The target is the HicB protein from Alphaproteobacteria.

Target sequence: MRLYKGYSGSLEFNDEDMVFHGRVLGIRDIVTFEAESADELVKAFHDSVDDYLAFCKERGTEPQKPYSGKLALRTTPEIHALLSKAAANDGKSVNQWISDTLAEVAQKRVDDGSTKVRTRAH

Starting binder sequence: QLSPEAREAAREFKEEARKEVDPNDPEPYRRIFYFSDGSVAEMTLYLDPDTGGPIFNMVLPPPQ

Computed backbone of the complex, before any changes:
């Protein structure tokens, strides 16, 4: 499922109940949702994230996040110069340029991988 | 990963909520459960105003 407020969700269909089941991924807290159709399931996912955030706020706890959003990058002086020049050409900071570029590339790799099974020679 | 107690509570909640929800009333049916292991769950169910289908949500942090 597409990200919502930084969270992703799983999807599974139960043919005994004719219900879609989902879970918010990447956190230890159990946050689940159910719906009978795909349109309802997307709404249920958004509601589950909103309910989770409200639940945490009401109890004074910090909501768990799958990832912090902070990365450390080690690279070469030559690549650093390239990144700096590319960011300047686009009118962005180096961090913003890297984040924007990697978001696009990573999203494409996730979309491609979610529908493909690659057989590797053993 | 759900305990048997939490699974039974979810089943009972959904059956109860389906009797109580009204397509003409937008307010979700909501309950908070306290389990024997000290965990707390919040469950909600309502009917989607666009499709009429039930939408169920549960938040259950694991016990300490």
């Amino acid at each position: 499922m597409r990200l919502y407020k930084g969270y992703s969700g799983s999807l599974e269909f139960n043919d005994e109940d004719m219900v879609f089941h989902g879970r918010v991924l990447g956190i230890r807290d159990i946050v689940t949702f159910e719906a009978e159709s795909a349109d309802e399931l997307v709404k249920a996912f958004h509601d589950s994230v909103d309910d989770y955030l409200a639940f945490c706020k009401e109890r004074g706890t910090e909501p768990q996040k799958p990832y912090s959003g902070k990365l450390a990058l080690r690279t070469t002086p030559e690549i650093h110069a390239l990144l700096s020049k590319a960011a300047a050409n686009d009118g962005k900071s180096v961090n913003q340029w890297i984040s924007d570029t990697l978001a696009e590339v990573a999203q494409k790799r996730v979309d491609d991988g979610s529908t493909k099974v690659r057989t590797r020679a053993h | 990963q759900l305990s048997p107690e939490a699974r039974e509570a979810a089943r009972e909640f959904k059956e109860e909520a389906r009797k109580e929800v009204d397509p003409n009333d937008p307010e979700p049916y909501r309950r908070i459960f306290y389990f024997s292991d000290g965990s707390v769950a919040e469950m909600t169910l309502y009917l989607d105003p666009d499709t009429g289908g039930p939408i169920f949500n549960m938040v259950l942090p694991p016990p300490q």

The structures and binding effects described here may be plausible, but all are computed and none is measured.

The first mutation is Ile55Gln, in the binder's third strand, where the isoleucine rests against Glu40 and Ala44 of a target helix. It is predicted to destabilize the complex severely, and the mutant has no reliable placement on the target. Glutamine probably makes a poor substitute because it puts a polar amide against the alanine's methyl group. The starting design remains the parent sequence, the one on which each new mutation is made.

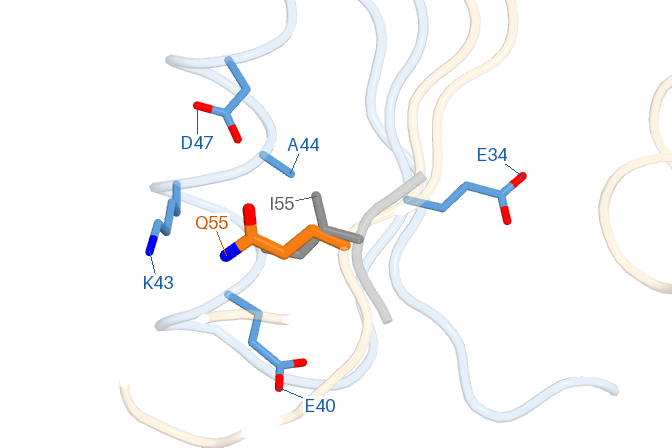
Ile55Gln laid onto the parent's pose near target Glu40, Lys43 and Ala44, with the old side chain gray, the new one orange and target residues blue. These views use one predicted model apiece and draw its polar contacts as dashes; the description keeps to bonds found in a majority of the models.

Ile32Ala shortens a side chain in the binder's first strand that makes no consistent contact with the target. The predicted destabilization is large, with no dependable binding mode left. Target contacts do not explain this, though the isoleucine may help hold the binder's own fold together.

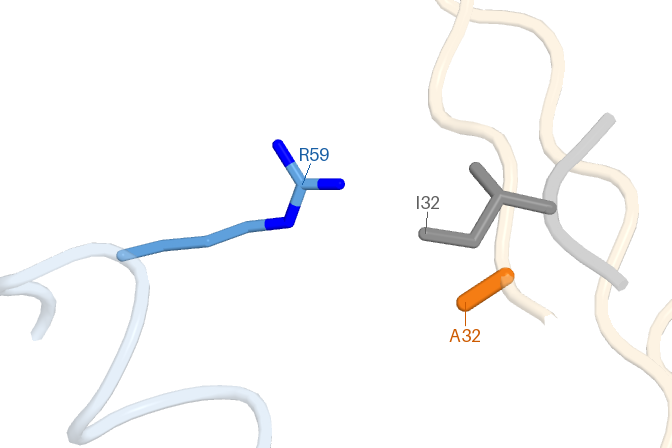
Ile32Ala laid onto the parent's pose, with target Arg59.

In a binder loop, Thr51 lies against target Glu40 and hydrogen-bonds to it. Thr51Ile is predicted to destabilize the complex. The isoleucine touches Glu40 and Lys43 of the target, but the hydrogen bond is gone, and binder Asp48 loses its contact with Glu40. A hydroxyl seems to suit this carboxylate better than extra hydrocarbon does.

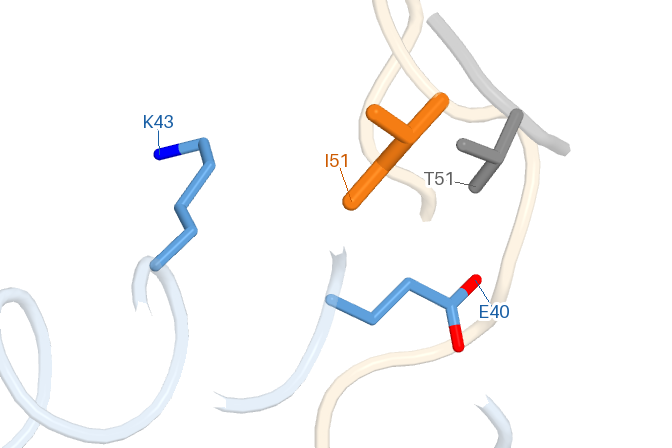
Thr51Ile beside target Glu40 and Lys43.

Phe56His alters the third strand where it pairs with the target's sheet: Phe56 makes backbone hydrogen bonding with target Glu34 and also leans on that residue. This mutant is predicted to be far less stable in complex, and its position on the target is uncertain. Histidine has the same backbone to offer, so its more polar ring is the likely difficulty.

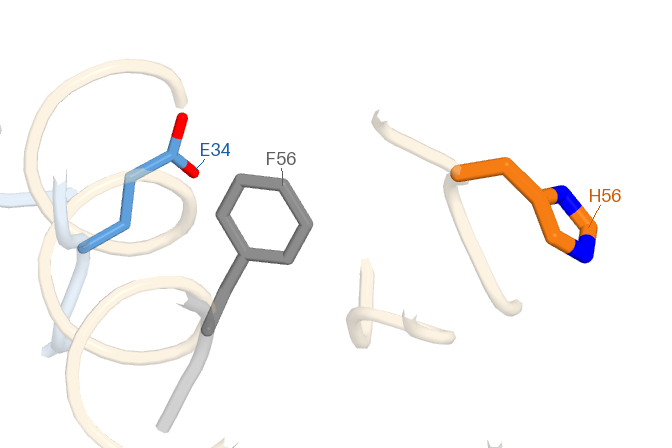
Phe56His laid onto the parent's pose, with target Glu34.

The same target Glu34 forms a salt bridge with Lys14 in the binder's helix, and Lys14Glu reverses that residue's charge. The prediction is a strongly destabilized complex with no credible docked arrangement. An attraction has presumably become a repulsion, right beside the paired strands.

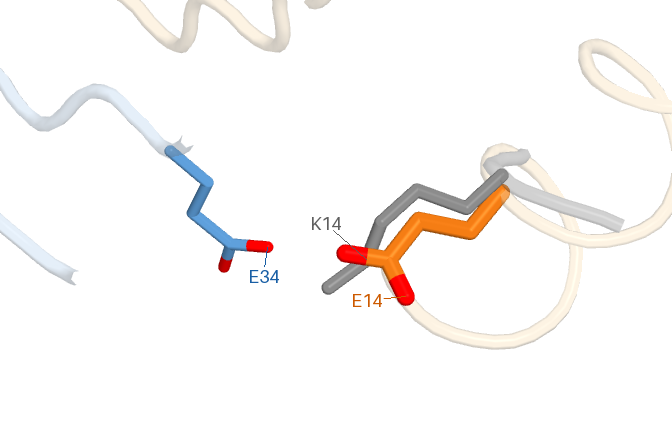
Lys14Glu laid onto the parent's pose, with target Glu34.

Met58 continues the binder's strand pairing through its backbone, opposite target Thr32. Replacing it, in Met58Phe, is predicted to destabilize the complex greatly, and the mutant cannot be placed with confidence. A backbone contact says little about why, but a rigid ring may not fit where the flexible methionine does.

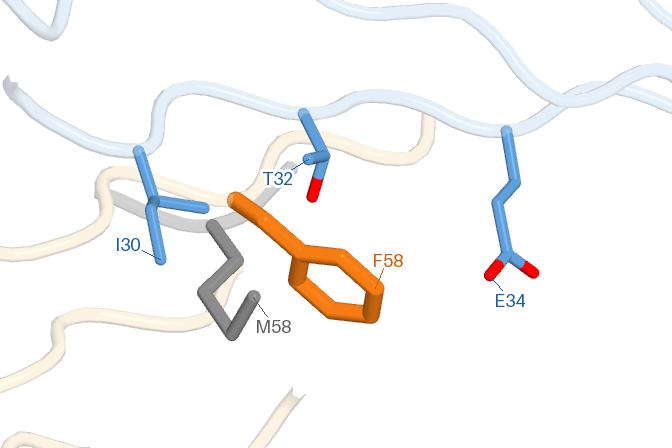
Met58Phe laid onto the parent's pose, with target Ile30, Thr32 and Glu34.

Phe56Trp enlarges the binder ring that sits against target Glu34. A large loss of stability is predicted, again without a trustworthy pose. Tryptophan and histidine both bring a ring nitrogen, and both differ in shape from phenylalanine, so either polarity or fit could be responsible.

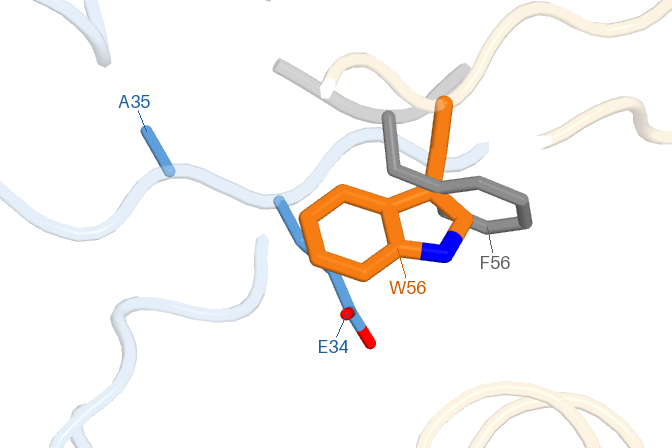
Phe56Trp with target Glu34 and Ala35.

Lys14Arg keeps the positive charge that the binder presents to target Glu34. It is predicted to destabilize the complex sharply, leaving no well-defined binding mode. Charge cannot account for that. The parent's interface may be so marginal that even a conservative substitution upsets it.

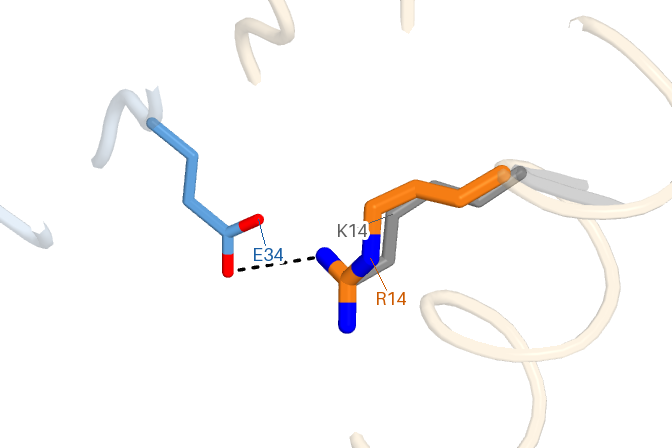
Lys14Arg with target Glu34.

Binder Asp50, in a loop, only grazes target Lys43, and Asp50Phe swaps it for a large hydrophobic residue. The predicted stability of the complex is essentially unchanged. The phenylalanine finds no lasting partner, although binder Val40 now touches target Arg59. Position 50 probably faces mostly solvent, and the parent sequence is retained.

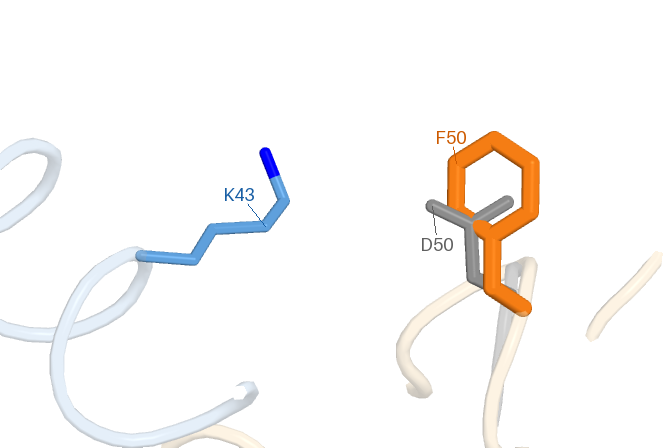
Asp50Phe near target Lys43.

At the end of the binder's third strand, Pro61 contacts target Asp29 and Phe55. Pro61Phe is predicted to stabilize the complex substantially. The phenylalanine keeps both neighbors and also reaches Tyr52, Cys56 and Arg59 along the target helix, while binder Ile32 comes against target Phe55. The ring appears to cover a largely hydrophobic patch that proline is too short to fill. This mutant becomes the parent sequence.

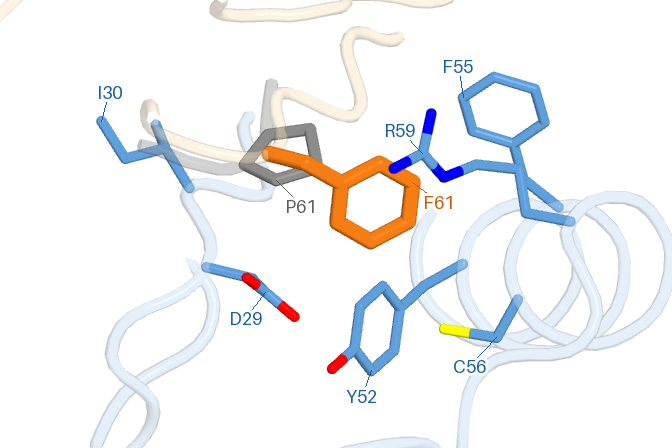
Pro61Phe among target Asp29, Tyr52, Phe55, Cys56 and Arg59.

Lys14Arg is now made in the Phe61 background, where the binder's lysine still pairs with target Glu34. It is predicted neither to stabilize nor to destabilize the complex appreciably. Arginine preserves the salt bridge, which suggests that either cation can serve once the interface is better anchored elsewhere. The parent keeps its lysine.

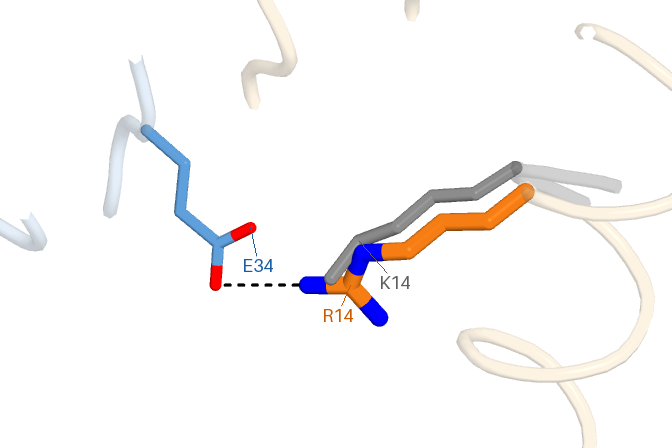
Lys14Arg in the Phe61 background, with target Glu34.

Arg30Tyr removes a first-strand binder residue that makes a salt bridge with target Glu58. The complex is predicted to be destabilized. The tyrosine settles on nothing in the target, so the likely cost is an ion pair given up without compensation.

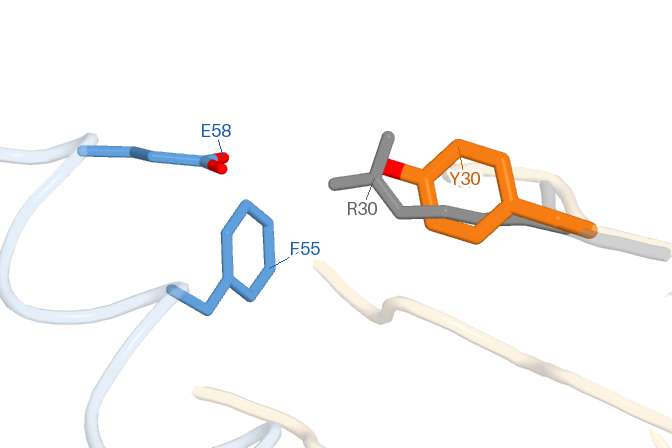
Arg30Tyr with target Phe55 and Glu58.

With Phe61Leu, an aliphatic side chain replaces the binder ring that touches target Asp29, Tyr52, Phe55, Cys56 and Arg59. Little changes in predicted stability. Leucine holds on to Asp29, Phe55 and Arg59 but not the other two, and binder Tyr34 gains a hydrogen bond to Arg59. The site seems to need hydrophobic bulk more than aromaticity, though the new bond may offset some lost packing. Phe61 stays in the parent.

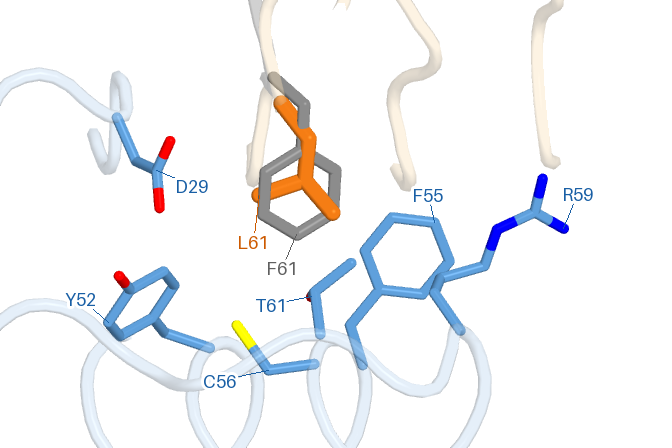
Phe61Leu among target Asp29, Tyr52, Phe55, Cys56 and Arg59.

Near the binder's C-terminus, Pro63 has no regular partner on the target. Pro63Ser is predicted to leave the complex about as stable as before, and is not kept. Serine makes no persistent contact either, as one would expect of a tail position outside the interface.

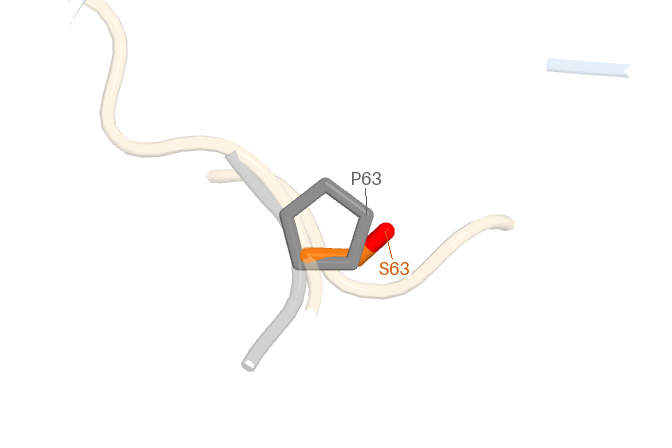
Pro63Ser, with no target residue close enough to be drawn.

Val40Glu introduces a charge in the binder's second strand, where the valine touches target Phe55. The predicted effect on stability is neutral. The glutamate lies along target Arg59 and forms a salt bridge with it, and binder Pro62 and Pro63 engage target Arg28, the latter through a backbone hydrogen bond. These gains may simply balance the lost hydrophobic contact, and the parent is unchanged.

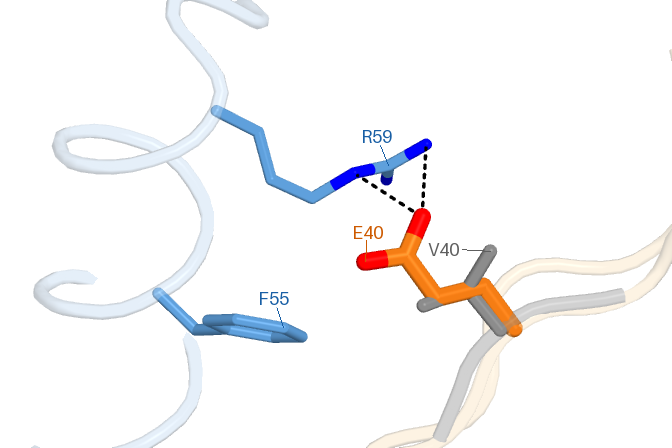
Val40Glu with target Phe55 and Arg59.

Binder Val59, in the third strand, nestles among target Val31, Asp51, Tyr52 and Phe55. Val59Thr exchanges one of its methyl groups for a hydroxyl. This is predicted to destabilize the complex drastically, and no convincing pose remains. Since the two residues have nearly the same shape, the probable cause is burial of a polar group in a mostly nonpolar pocket.

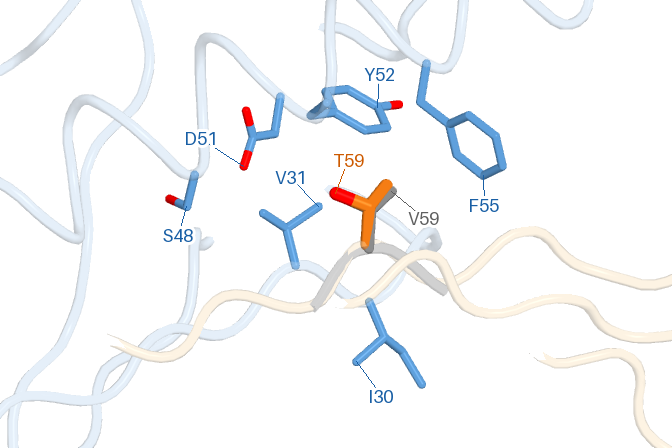
Val59Thr laid onto the parent's pose, with target Val31, Asp51, Tyr52 and Phe55.

In the binder's second strand, Glu42 touches target Phe55 and lies close to the like charge of target Asp51. Glu42His is predicted to stabilize the complex. Histidine keeps the Phe55 contact without the opposing carboxylates, and relief of that repulsion is the likely benefit. The gain comes even though binder Arg30 loses its bridge to target Glu58 and binder Ile32 its contact with Phe55, so neither interaction looks indispensable. His42 joins Phe61 in the parent sequence.

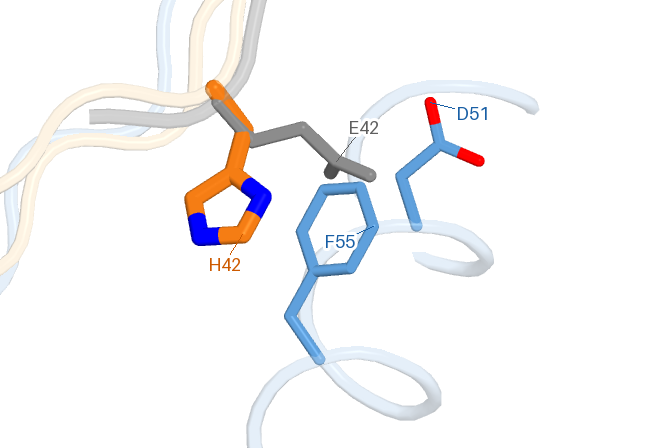
Glu42His with target Asp51 and Phe55.

In this parent, binder Asp50 forms a salt bridge with target Lys43, and Asp50Gly removes its side chain altogether. No real shift in stability is predicted. Glycine has no sustained contact with the target, so this apparently exposed ion pair seems to be worth little. The aspartate is retained.

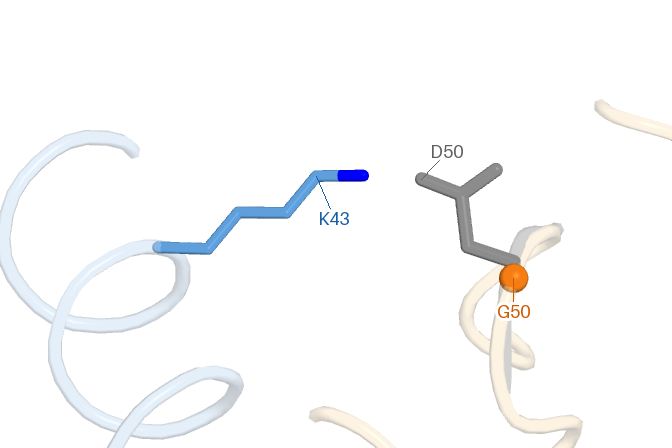
Asp50Gly near target Lys43.

Phe56Val puts a small, branched residue where the binder's ring rests on target Glu34 and its backbone pairs with that residue. The mutant complex is predicted to be about as stable as the parent's, and Phe56 stays. Valine keeps both interactions. Elsewhere, binder Tyr46 and Pro49 gain packing against target Asp47 and Lys43 respectively, while binder Asp48 and Asp50 lose their bridges to Lys43 and binder Val59 leaves target Asp51. A nonpolar residue that favors strands may be enough here, but histidine and tryptophan were tried in the starting design, so the background could also explain the difference.

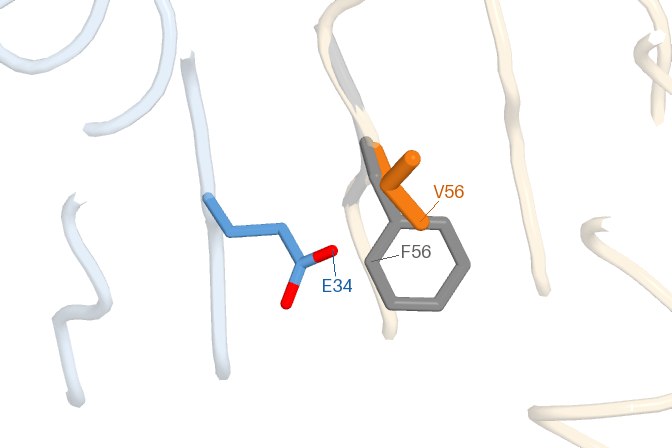
Phe56Val with target Glu34.

The best design carries Pro61Phe and Glu42His. It is predicted to form a much more stable complex than the starting binder, and its interface is modelled with confidence.

Final binder sequence: QLSPEAREAAREFKEEARKEVDPNDPEPYRRIFYFSDGSVAHMTLYLDPDTGGPIFNMVLFPPQ

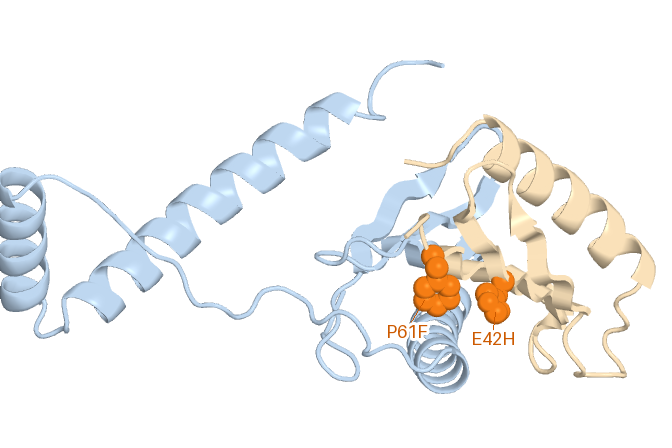
The final complex, with the target pale blue, the binder pale orange and the side chains that differ from the start as orange spheres.

The predictions favor a binder that extends the target's sheet, pairing the backbone of binder residues 56, 58 and 60 with target Glu34, Thr32 and Ile30, while the intervening side chains meet the target helix. They favor nonpolar residues along that face: isoleucine at 55 against target Ala44, valine at 59 among target Val31, Tyr52 and Phe55, and phenylalanine or leucine at 61 against target Phe55 and Arg59. Position 56 takes phenylalanine and, in the improved background, valine.

Around this core, the acidic target surface is predicted to prefer a positive charge at binder position 14 for Glu34, a hydrogen-bonding threonine at 51 for Glu40, and histidine over glutamate at 42 beside Asp51. Binder Arg30, Ile32 and Met58 are best left as they are, whereas positions 40, 50 and 63 tolerate the changes tried. What the predictions disfavor is a polar group at 55 or 59, an acid facing a target carboxylate and, at least in the starting background, histidine or tryptophan at 56 and a ring at 58.